# Designing a minibinder against the repressor NicS

The site on NicS, an HTH-type transcriptional repressor from Burkholderiales, posed a problem of mixed chemistry. Its helices presented nonpolar side chains among charged ones, and a proline-rich stretch lay alongside. Covering nonpolar surface is generally favorable, but taking water away from a charged group is costly unless a new partner replaces it.

The target sequence, possibly a single domain of the protein: MPATPKASTAETPAPKAPRTPRKTDGREAILRAAERLFAEHGFEGCSLRAVADLAKVNQGMIHYFFKSKDALFLETYMRGGQPLVDERMRLLDAEEALQDGRPIGLERLIEIFLTPAVALALSGARGRNFLRMQAHLQLDGTRFGSKLRSSLYDDSSRRLVRAFARSLPGLSQEQVAWRFIFVLGTYQYVLADTGRLEVISDGASNGREFDKALREMIPFLAAGMRAAGPA

The starting design, an 88-residue minibinder: MLKKIIDFVESQGFEKVTSNVAKKKKGDDTLYIRVMVLNLFVLISLSHTEDPEDFLPLAVVPVTDDKEKVLQTTKEVLQMIIDYWESQ

The two are predicted to dock like this:
Amino acid sequence: MPATPKASTAETPAPKAPRTPRKTDGREAILRAAERLFAEHGFEGCSLRAVADLAKVNQGMIHYFFKSKDALFLETYMRGGQPLVDERMRLLDAEEALQDGRPIGLERLIEIFLTPAVALALSGARGRNFLRMQAHLQLDGTRFGSKLRSSLYDDSSRRLVRAFARSLPGLSQEQVAWRFIFVLGTYQYVLADTGRLEVISDGASNGREFDKALREMIPFLAAGMRAAGPA
Amino acid sequence: MLKKIIDFVESQGFEKVTSNVAKKKKGDDTLYIRVMVLNLFVLISLSHTEDPEDFLPLAVVPVTDDKEKVLQTTKEVLQMIIDYWESQ
């Protein structure tokens, strides 16, 4: 038997505090305006002129700090996306240490994967704006969208798919990959807050109870991931 | 559990703003810490402005049946956050 993981071995890196704010400078103003506009309109629907107008800077300031609209979007997206991935990996690292080589339970894996995204939804408008940008990016079939998803998500997704495969030994690699995509689609639709739940529940839920959404998704997704494959 | 977490944050020199938000000024920066105790996790969020819409999540602490350990872990995470911020 491998040694029981030490719960008290808190080698988890300390969460980084946000940078000390300075007086609003042009760079930060541009990034905050871009967060709102990219969330609202997506990459294609947002112009650098609109960003400059909202940030109360001239468009030349945007080119001074950033090379292009692509670079501005990338940095704006990474400000929410990198912490999301980092927190998922921190939780996964901690759980792997506890399990000491044994597979992580399926419901726990789903919880680890979903909780940082739910935390974004609960935190305020900036977290919700990131989740809207993430939803827009799902539909972006361009080389830019593909490169961004690959640079941020592919390594963490492969690690998560391997962890899910270990908790589901009766499934093929392909089946696990399909079911992971189902998990992605489910949580991203739910957290985009389209207003559909309020309508179809006749007001029983307003669709913004994201802590309840987490509790509802975990058993549903676990059952789906355990389902027998098609014949 | 929330009161004990906020009492801990106050013990680090933060001033309570609401039942779940505390702030501390350091030079020209003010750090706001918001704690939400939810069914499945404790959420620690930070902001550098008083606008409630500016908070971003920094850490989550899973809630288990061992509530004393959840509280202790939350304090340890908060201590690391505060120490990091004060060292900047």
């Amino acid at each position: 038997m491998p040694a029981t993981p030490k719960a008290s071995t808190a080698e988890t890196p300390a969460p980084k505090a946000p940078r000390t704010p300075r007086k609003t400078d042009g760079r930060e103003a541009i990034l905050r305006a871009a967060e709102r506009l990219f969330a609202e309109h997506g990459f294609e629907g947002c112009s650098l002129r609109a960003v400059a107008d909202l940030a109360k800077v001239n468009q030349g300031m945007i080119h001074y700090f950033f090379k292009s609209k692509d670079a501005l979007f990338l940095e704006t997206y990474m400000r929410g996306g990198q912490p999301l991935v980092d927190e998922r990996m921190r939780l996964l690292d901690a759980e792997e240490a506890l399990q000491d080589g044994r597979p992580i339970g399926l419901e726990r894996l789903i919880e680890i994967f979903l909780t940082p995204a739910v935390a974004l939804a609960l935190s305020g408008a900036r977290g919700r704006n990131f989740l809207r940008m993430q939803a827009h990016l799902q539909l972006d079939g361009t080389r830019f969208g593909s490169k961004l998803r690959s640079s941020l998500y592919d390594d963490s997704s492969r690690r998560l798919v391997r962890a899910f495969a270990r908790s589901l030994p009766g499934l093929s690699q392909e089946q696990v990959a399909w079911r992971f995509i189902f998990v992605l689609g489910t949580y991203q639709y739910v957290l985009a807050d389209t207003g559909r739940l309020e309508v179809i529940s006749d007001g029983a839920s307003n669709g913004r109870e994201f802590d309840k959404a987490l509790r509802e998704m975990i058993p549903f997704l676990a059952a789906g991931m355990r389902a027998a494959g098609p014949a | 559990m929330l009161k004990k977490i906020i009492d801990f944050v106050e013990s680090q020199g933060f001033e309570k703003v609401t039942s779940n938000v505390a702030k501390k000024k350091k030079g020209d920066d003010t750090l706001y810490i918001r704690v939400m105790v939810l069914n499945l996790f404790v959420l620690i969020s930070l902001s550098h402005t008083e606008d409630p819409e500016d908070f971003l999540p920094l850490a989550v602490v899973p809630v288990t049946d061992d509530k004393e350990k959840v509280l202790q872990t939350t304090k340890e995470v908060l201590q690391m956050i505060i120490d990091y911020w004060e060292s900047q």

All structures and binding effects here were computed rather than measured, so they are at best plausible estimates. Each candidate carried one binder mutation and was compared with the running best, initially the starting design.

1. The mutation p.Arg34Leu was predicted to weaken binding greatly. Arg34, on the binder's third strand, had donated a hydrogen bond to the backbone of target Ser123. Leucine is shorter and has no side-chain donor, so losing that bond was a likely cause, although the variant could not be placed reliably on the target.

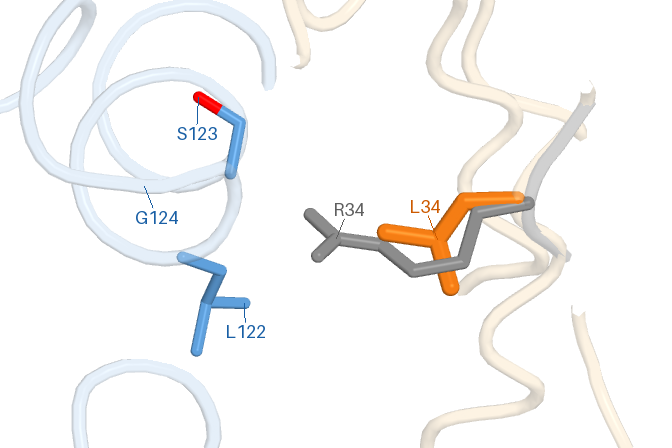
Close-up of p.Arg34Leu laid onto the earlier design's pose, with the old side chain in gray, the new one in orange, and target Leu122, Ser123 and Gly124 in blue. These views use one predicted model apiece and draw its polar contacts as dashes; the description keeps to bonds found in a majority of the models.

2. With p.Glu53Asp, predicted binding was essentially unchanged, and the mutation was not kept. Glu53, in a binder loop, had hydrogen-bonded to the backbone of target Ala125 and formed a salt bridge with target Arg128. Aspartate, one methylene shorter, still touched Ala125 but made none of those bonds, and the binder shifted. The contacts did not explain why these losses cost so little.

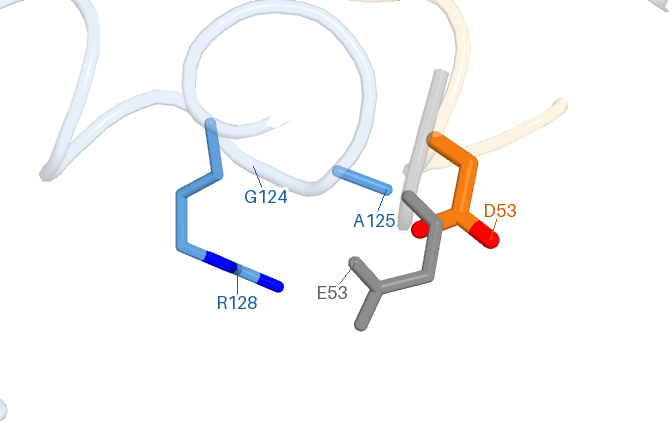
The p.Glu53Asp mutation beside target Gly124, Ala125 and Arg128.

3. Predicted binding fell sharply with p.Phe41Val. From the binder's fourth strand, the ring of Phe41 had rested against target Thr115, Val118 and Leu214. The variant gave no dependable model of the complex. Valine is also nonpolar, but it was probably too short to span this patch.

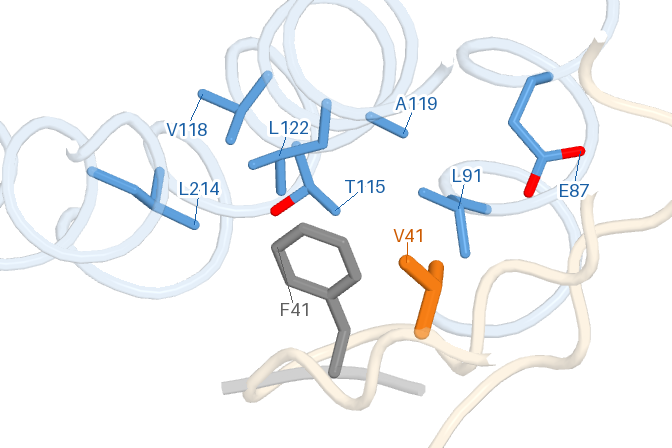
The p.Phe41Val mutation among target residues including Thr115, Val118, Ala119 and Leu214.

4. The p.Leu43Ile candidate had reduced predicted binding. Leu43, also on the binder's fourth strand, had lain against target Ala119, whereas the placement of the variant was uncertain. Isoleucine has the same atoms as leucine but branches closer to the backbone, which suggested that shape mattered here as well as hydrophobicity.

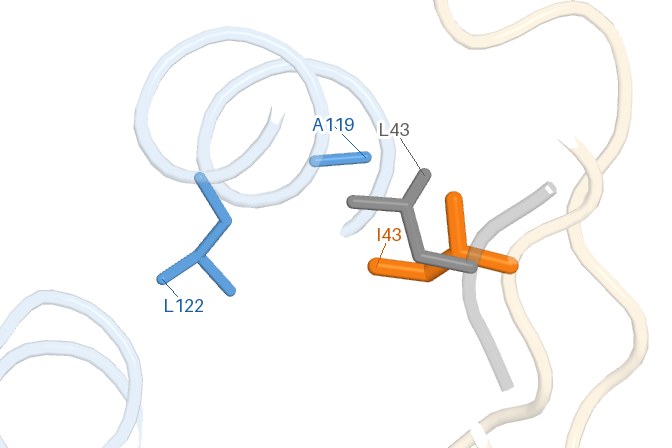
The p.Leu43Ile mutation with target Ala119 and Leu122.

5. Introducing p.Phe41His was predicted to weaken binding. No trustworthy arrangement emerged to show whether histidine could keep phenylalanine's contacts with target Thr115, Val118 and Leu214. The penalty was smaller than with valine, so a flat ring may have been a partial substitute, though one too small and polar for this surface.

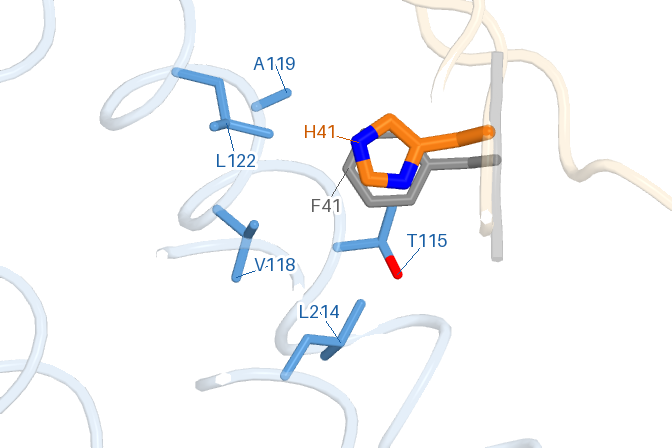
The p.Phe41His mutation with target Thr115, Val118, Ala119, Leu122 and Leu214.

6. Predicted binding stayed about level with p.Met80Trp, which was not carried forward. Met80, in the binder's second helix, had touched target Ala14, while the larger tryptophan met target Thr4, Pro5 and Pro15. This end of the target was probably flexible, and trading one set of contacts along it for another may have offered little.

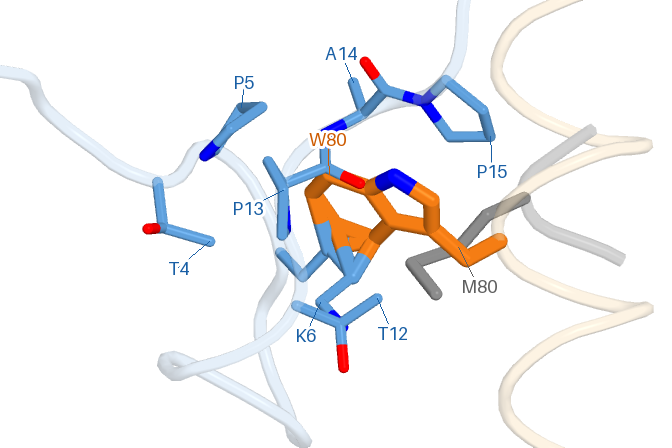
The p.Met80Trp mutation near target residues including Thr4, Pro5, Ala14 and Pro15.

7. The mutation p.Leu38Met reduced predicted binding. Leu38, in the binder loop between the third and fourth strands, had leaned against target Asp211. The methionine variant was modelled too uncertainly to assign contacts. Its unbranched, more mobile chain may have held the loop against the target less well.

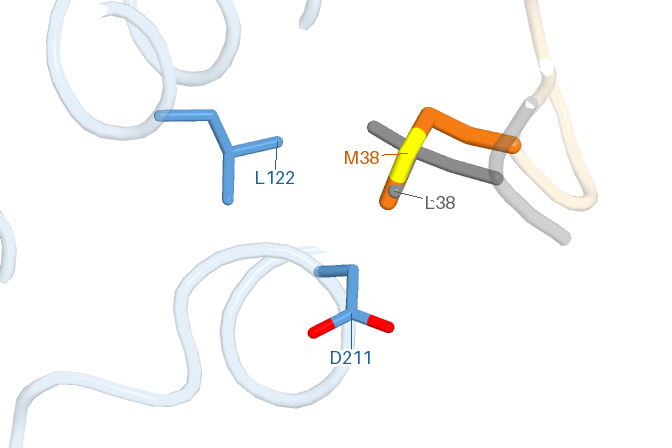
The p.Leu38Met mutation with target Leu122 and Asp211.

8. Binding was predicted to weaken with p.Ala59Gly. Ala59, on the binder's fifth strand, had contacted target Pro15, and the variant had no reliable bound position. Glycine removes a methyl group and makes the backbone more flexible, and either effect could have been responsible.

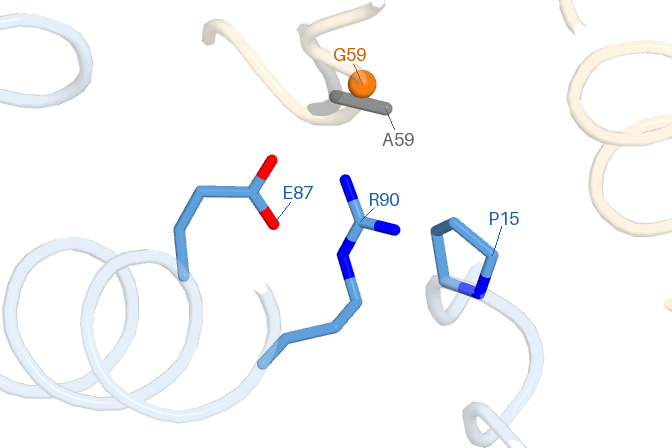
The p.Ala59Gly variant laid onto the earlier design's pose, with target Pro15, Glu87 and Arg90.

9. The mutation p.Val60Thr was predicted to strengthen binding greatly, and this candidate became the running best. Val60, on the binder's fifth strand, had sat against target Glu87, Leu91 and Thr115, with its backbone hydrogen-bonded to target Glu87 and Arg90. Threonine kept the Thr115 contact and the backbone bond to Glu87, and added a side-chain hydrogen bond to Glu87, while the Leu91 and Arg90 interactions dropped out of this model. Threonine resembles valine with a hydroxyl in place of one methyl, so it plausibly gave the carboxylate a partner within much the same space. New hydrogen bonds elsewhere, from binder Asn39 to target Asp211 and from binder Ser45 to target Ser123, may also have helped.

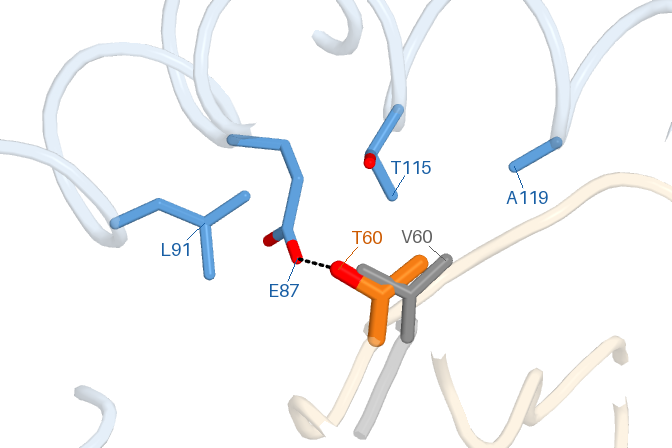
The p.Val60Thr mutation with target Glu87, Leu91, Thr115 and Ala119.

10. Added to the Thr60 design, p.Pro57Ser lowered predicted binding. Pro57, on the binder's fifth strand, had nestled against target Ala119, Leu120 and Ser123. Serine still met the first two and made a backbone hydrogen bond to Ser123, and binder Phe41 gained contact with Ala119. However, binder Ser45 lost its bond to Ser123, and binder Leu38 parted from target Asp211. Proline's rigid ring may have helped keep the wider interface aligned.

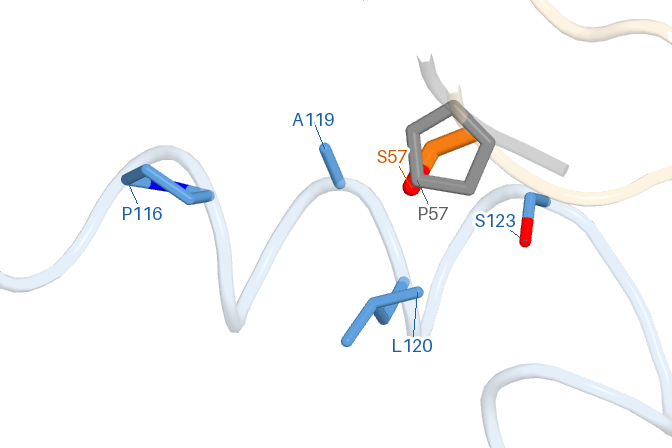
The p.Pro57Ser mutation with target Pro116, Ala119, Leu120 and Ser123.

11. A large loss of predicted binding followed p.Pro62Val. At this position on the binder's fifth strand, both proline and valine lay against target Arg108, so the contacts did not explain the result. One possibility was that proline's restricted backbone maintained a useful local shape.

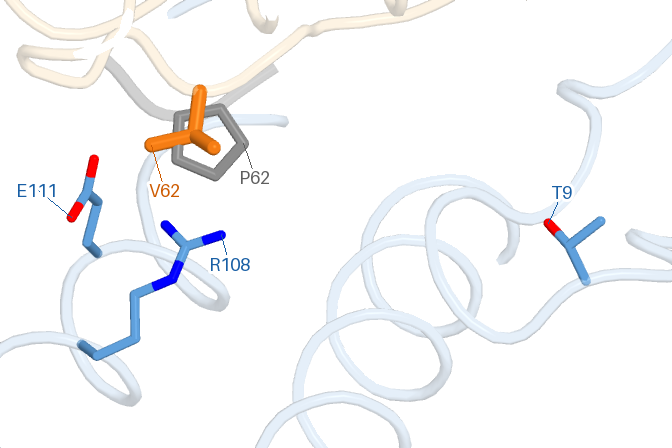
The p.Pro62Val mutation with target Thr9, Arg108 and Glu111.

12. The mutation p.Asn39Lys made little difference to predicted binding, and asparagine was retained. In its binder loop, Asn39 had hydrogen-bonded to target Asp211 and touched target Arg215. Lysine kept the Arg215 contact but lost the bond and put a positive charge near that arginine. Elsewhere, binder Leu43 reached target Leu122, while binder Ile81 left target Pro15. The gains and losses may have roughly cancelled.

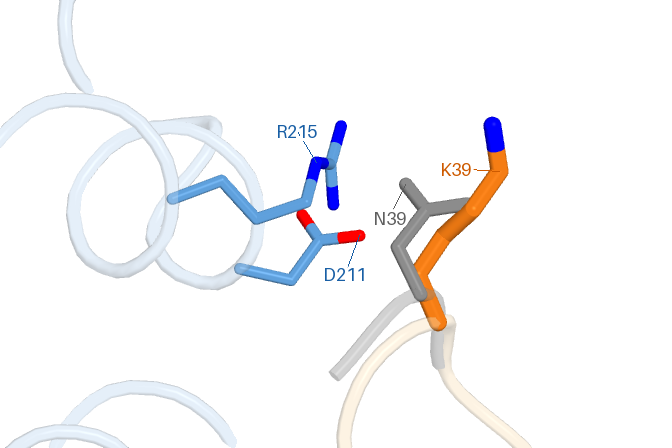
The p.Asn39Lys mutation with target Asp211 and Arg215.

13. Predicted binding was greatly reduced by p.Leu38Gly. Leucine had rested on target Asp211, but glycine made no lasting contact. The neighboring binder residue Asn39 also lost its bond to Asp211 and its contact with target Arg215, although binder Phe41 now touched target Leu122. Removing the side chain probably loosened the loop, spreading the cost beyond one position.

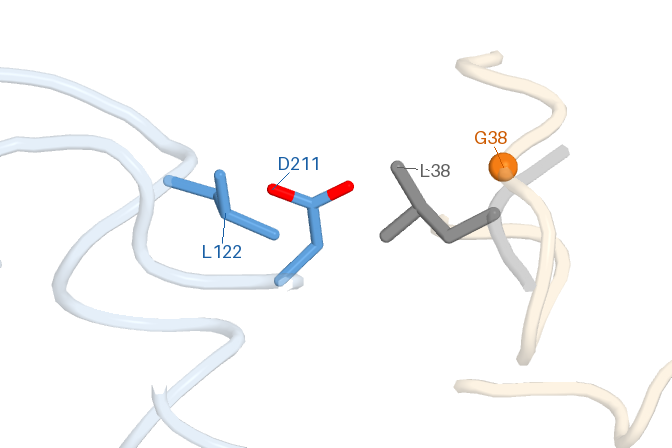
The p.Leu38Gly mutation with target Leu122 and Asp211.

14. With p.Phe55Tyr, predicted binding was much the same, and the running best stood. Phe55, in a binder loop, had only grazed target Ser123 and Gly124, and tyrosine did likewise. At this margin of the interface, the added hydroxyl apparently found neither a partner nor an obstacle.

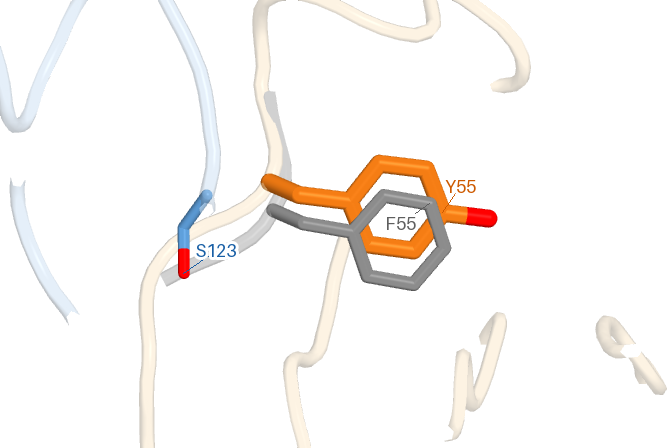
The p.Phe55Tyr mutation beside target Ser123.

15. The mutation p.Leu38Ile was predicted to weaken binding. Isoleucine preserved leucine's contact with target Asp211, but binder Asn39 lost its hydrogen bond to that residue, and binder Phe41 lost contact with target Val118. Together with the methionine and glycine results, this suggested that the loop depended on leucine's particular shape as well as its bulk.

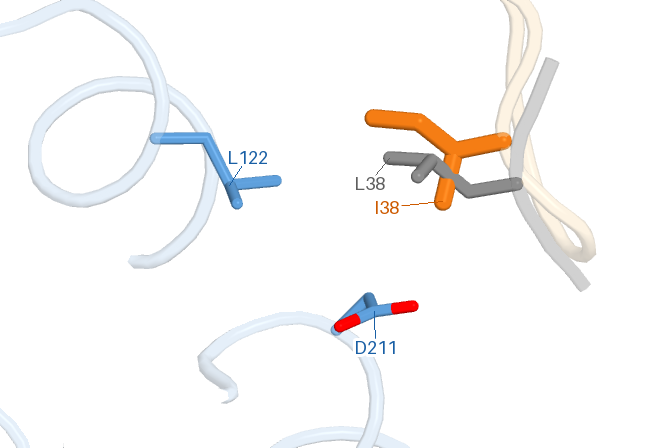
The p.Leu38Ile mutation with target Leu122 and Asp211.

16. Predicted binding improved with p.Leu58Gly, which joined Thr60 in the running best. Leu58, on the binder's fifth strand, had pressed against target Pro15, which glycine only brushed. Binder Leu43 gained contact with target Leu122, while binder Pro57 lost contact with target Ser123. The local contacts alone did not explain the gain, but less bulk or a freer backbone may have let the sheet settle better against the target helix.

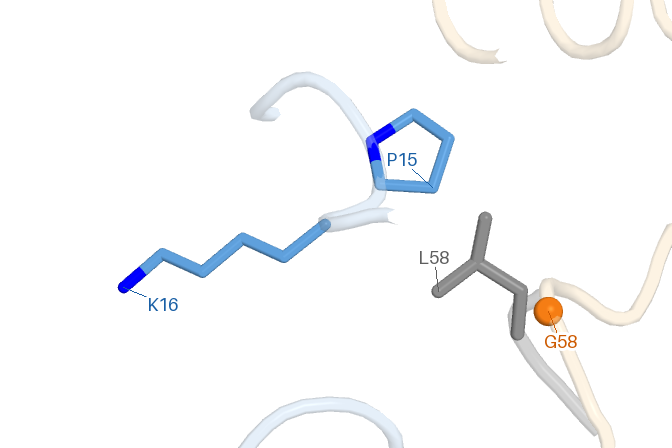
The p.Leu58Gly mutation with target Pro15 and Lys16.

17. The p.Asp54Ala candidate was predicted to bind more weakly and was set aside. Asp54, in a binder loop, had formed a salt bridge with target Arg32. Alanine, short and uncharged, made only glancing contact with target Arg32 and Arg126, so the missing charge pair was the likeliest cause.

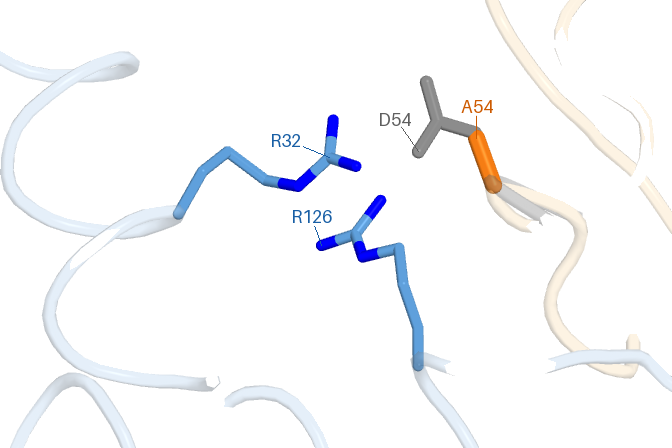
The p.Asp54Ala mutation with target Arg32 and Arg126.

The best design overall was p.Leu58Gly + p.Val60Thr. Its interface was modelled with confidence, and its predicted binding was much stronger than that of the starting design.

The final sequence: MLKKIIDFVESQGFEKVTSNVAKKKKGDDTLYIRVMVLNLFVLISLSHTEDPEDFLPGATVPVTDDKEKVLQTTKEVLQMIIDYWESQ

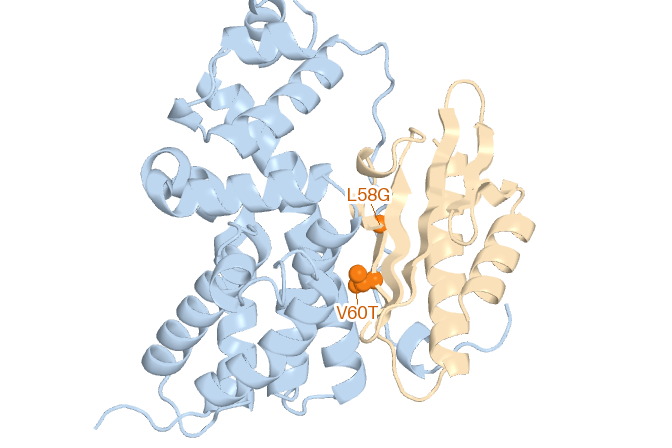
The whole final complex, with the target in pale blue, the binder in pale orange, and the changes from the start, p.Leu58Gly + p.Val60Thr, as orange spheres.

The predictions favored a binder with a closely fitted nonpolar center: the aromatic Phe41 against target Thr115, Val118 and Leu214, Leu43 against target Ala119 and Leu122, and Leu38 in the loop beside target Asp211. Along the binder's fifth strand, they favored proline at positions 57 and 62, glycine over leucine at 58, and alanine over glycine at 59.

Around that center, they favored partners for the target's polar groups: the hydroxyl of binder Thr60 for target Glu87, the carboxylate of binder Asp54 for target Arg32, and the long hydrogen-bond donor of binder Arg34 for the backbone of target Ser123. Binder positions 39, 53, 55 and 80 each tolerated the one alternative tried. The changes to avoid, by these predictions, were removing those polar partners, replacing either proline, trimming Ala59, making position 41 smaller or more polar, and exchanging Leu38 or Leu43 even for a nonpolar residue of similar size.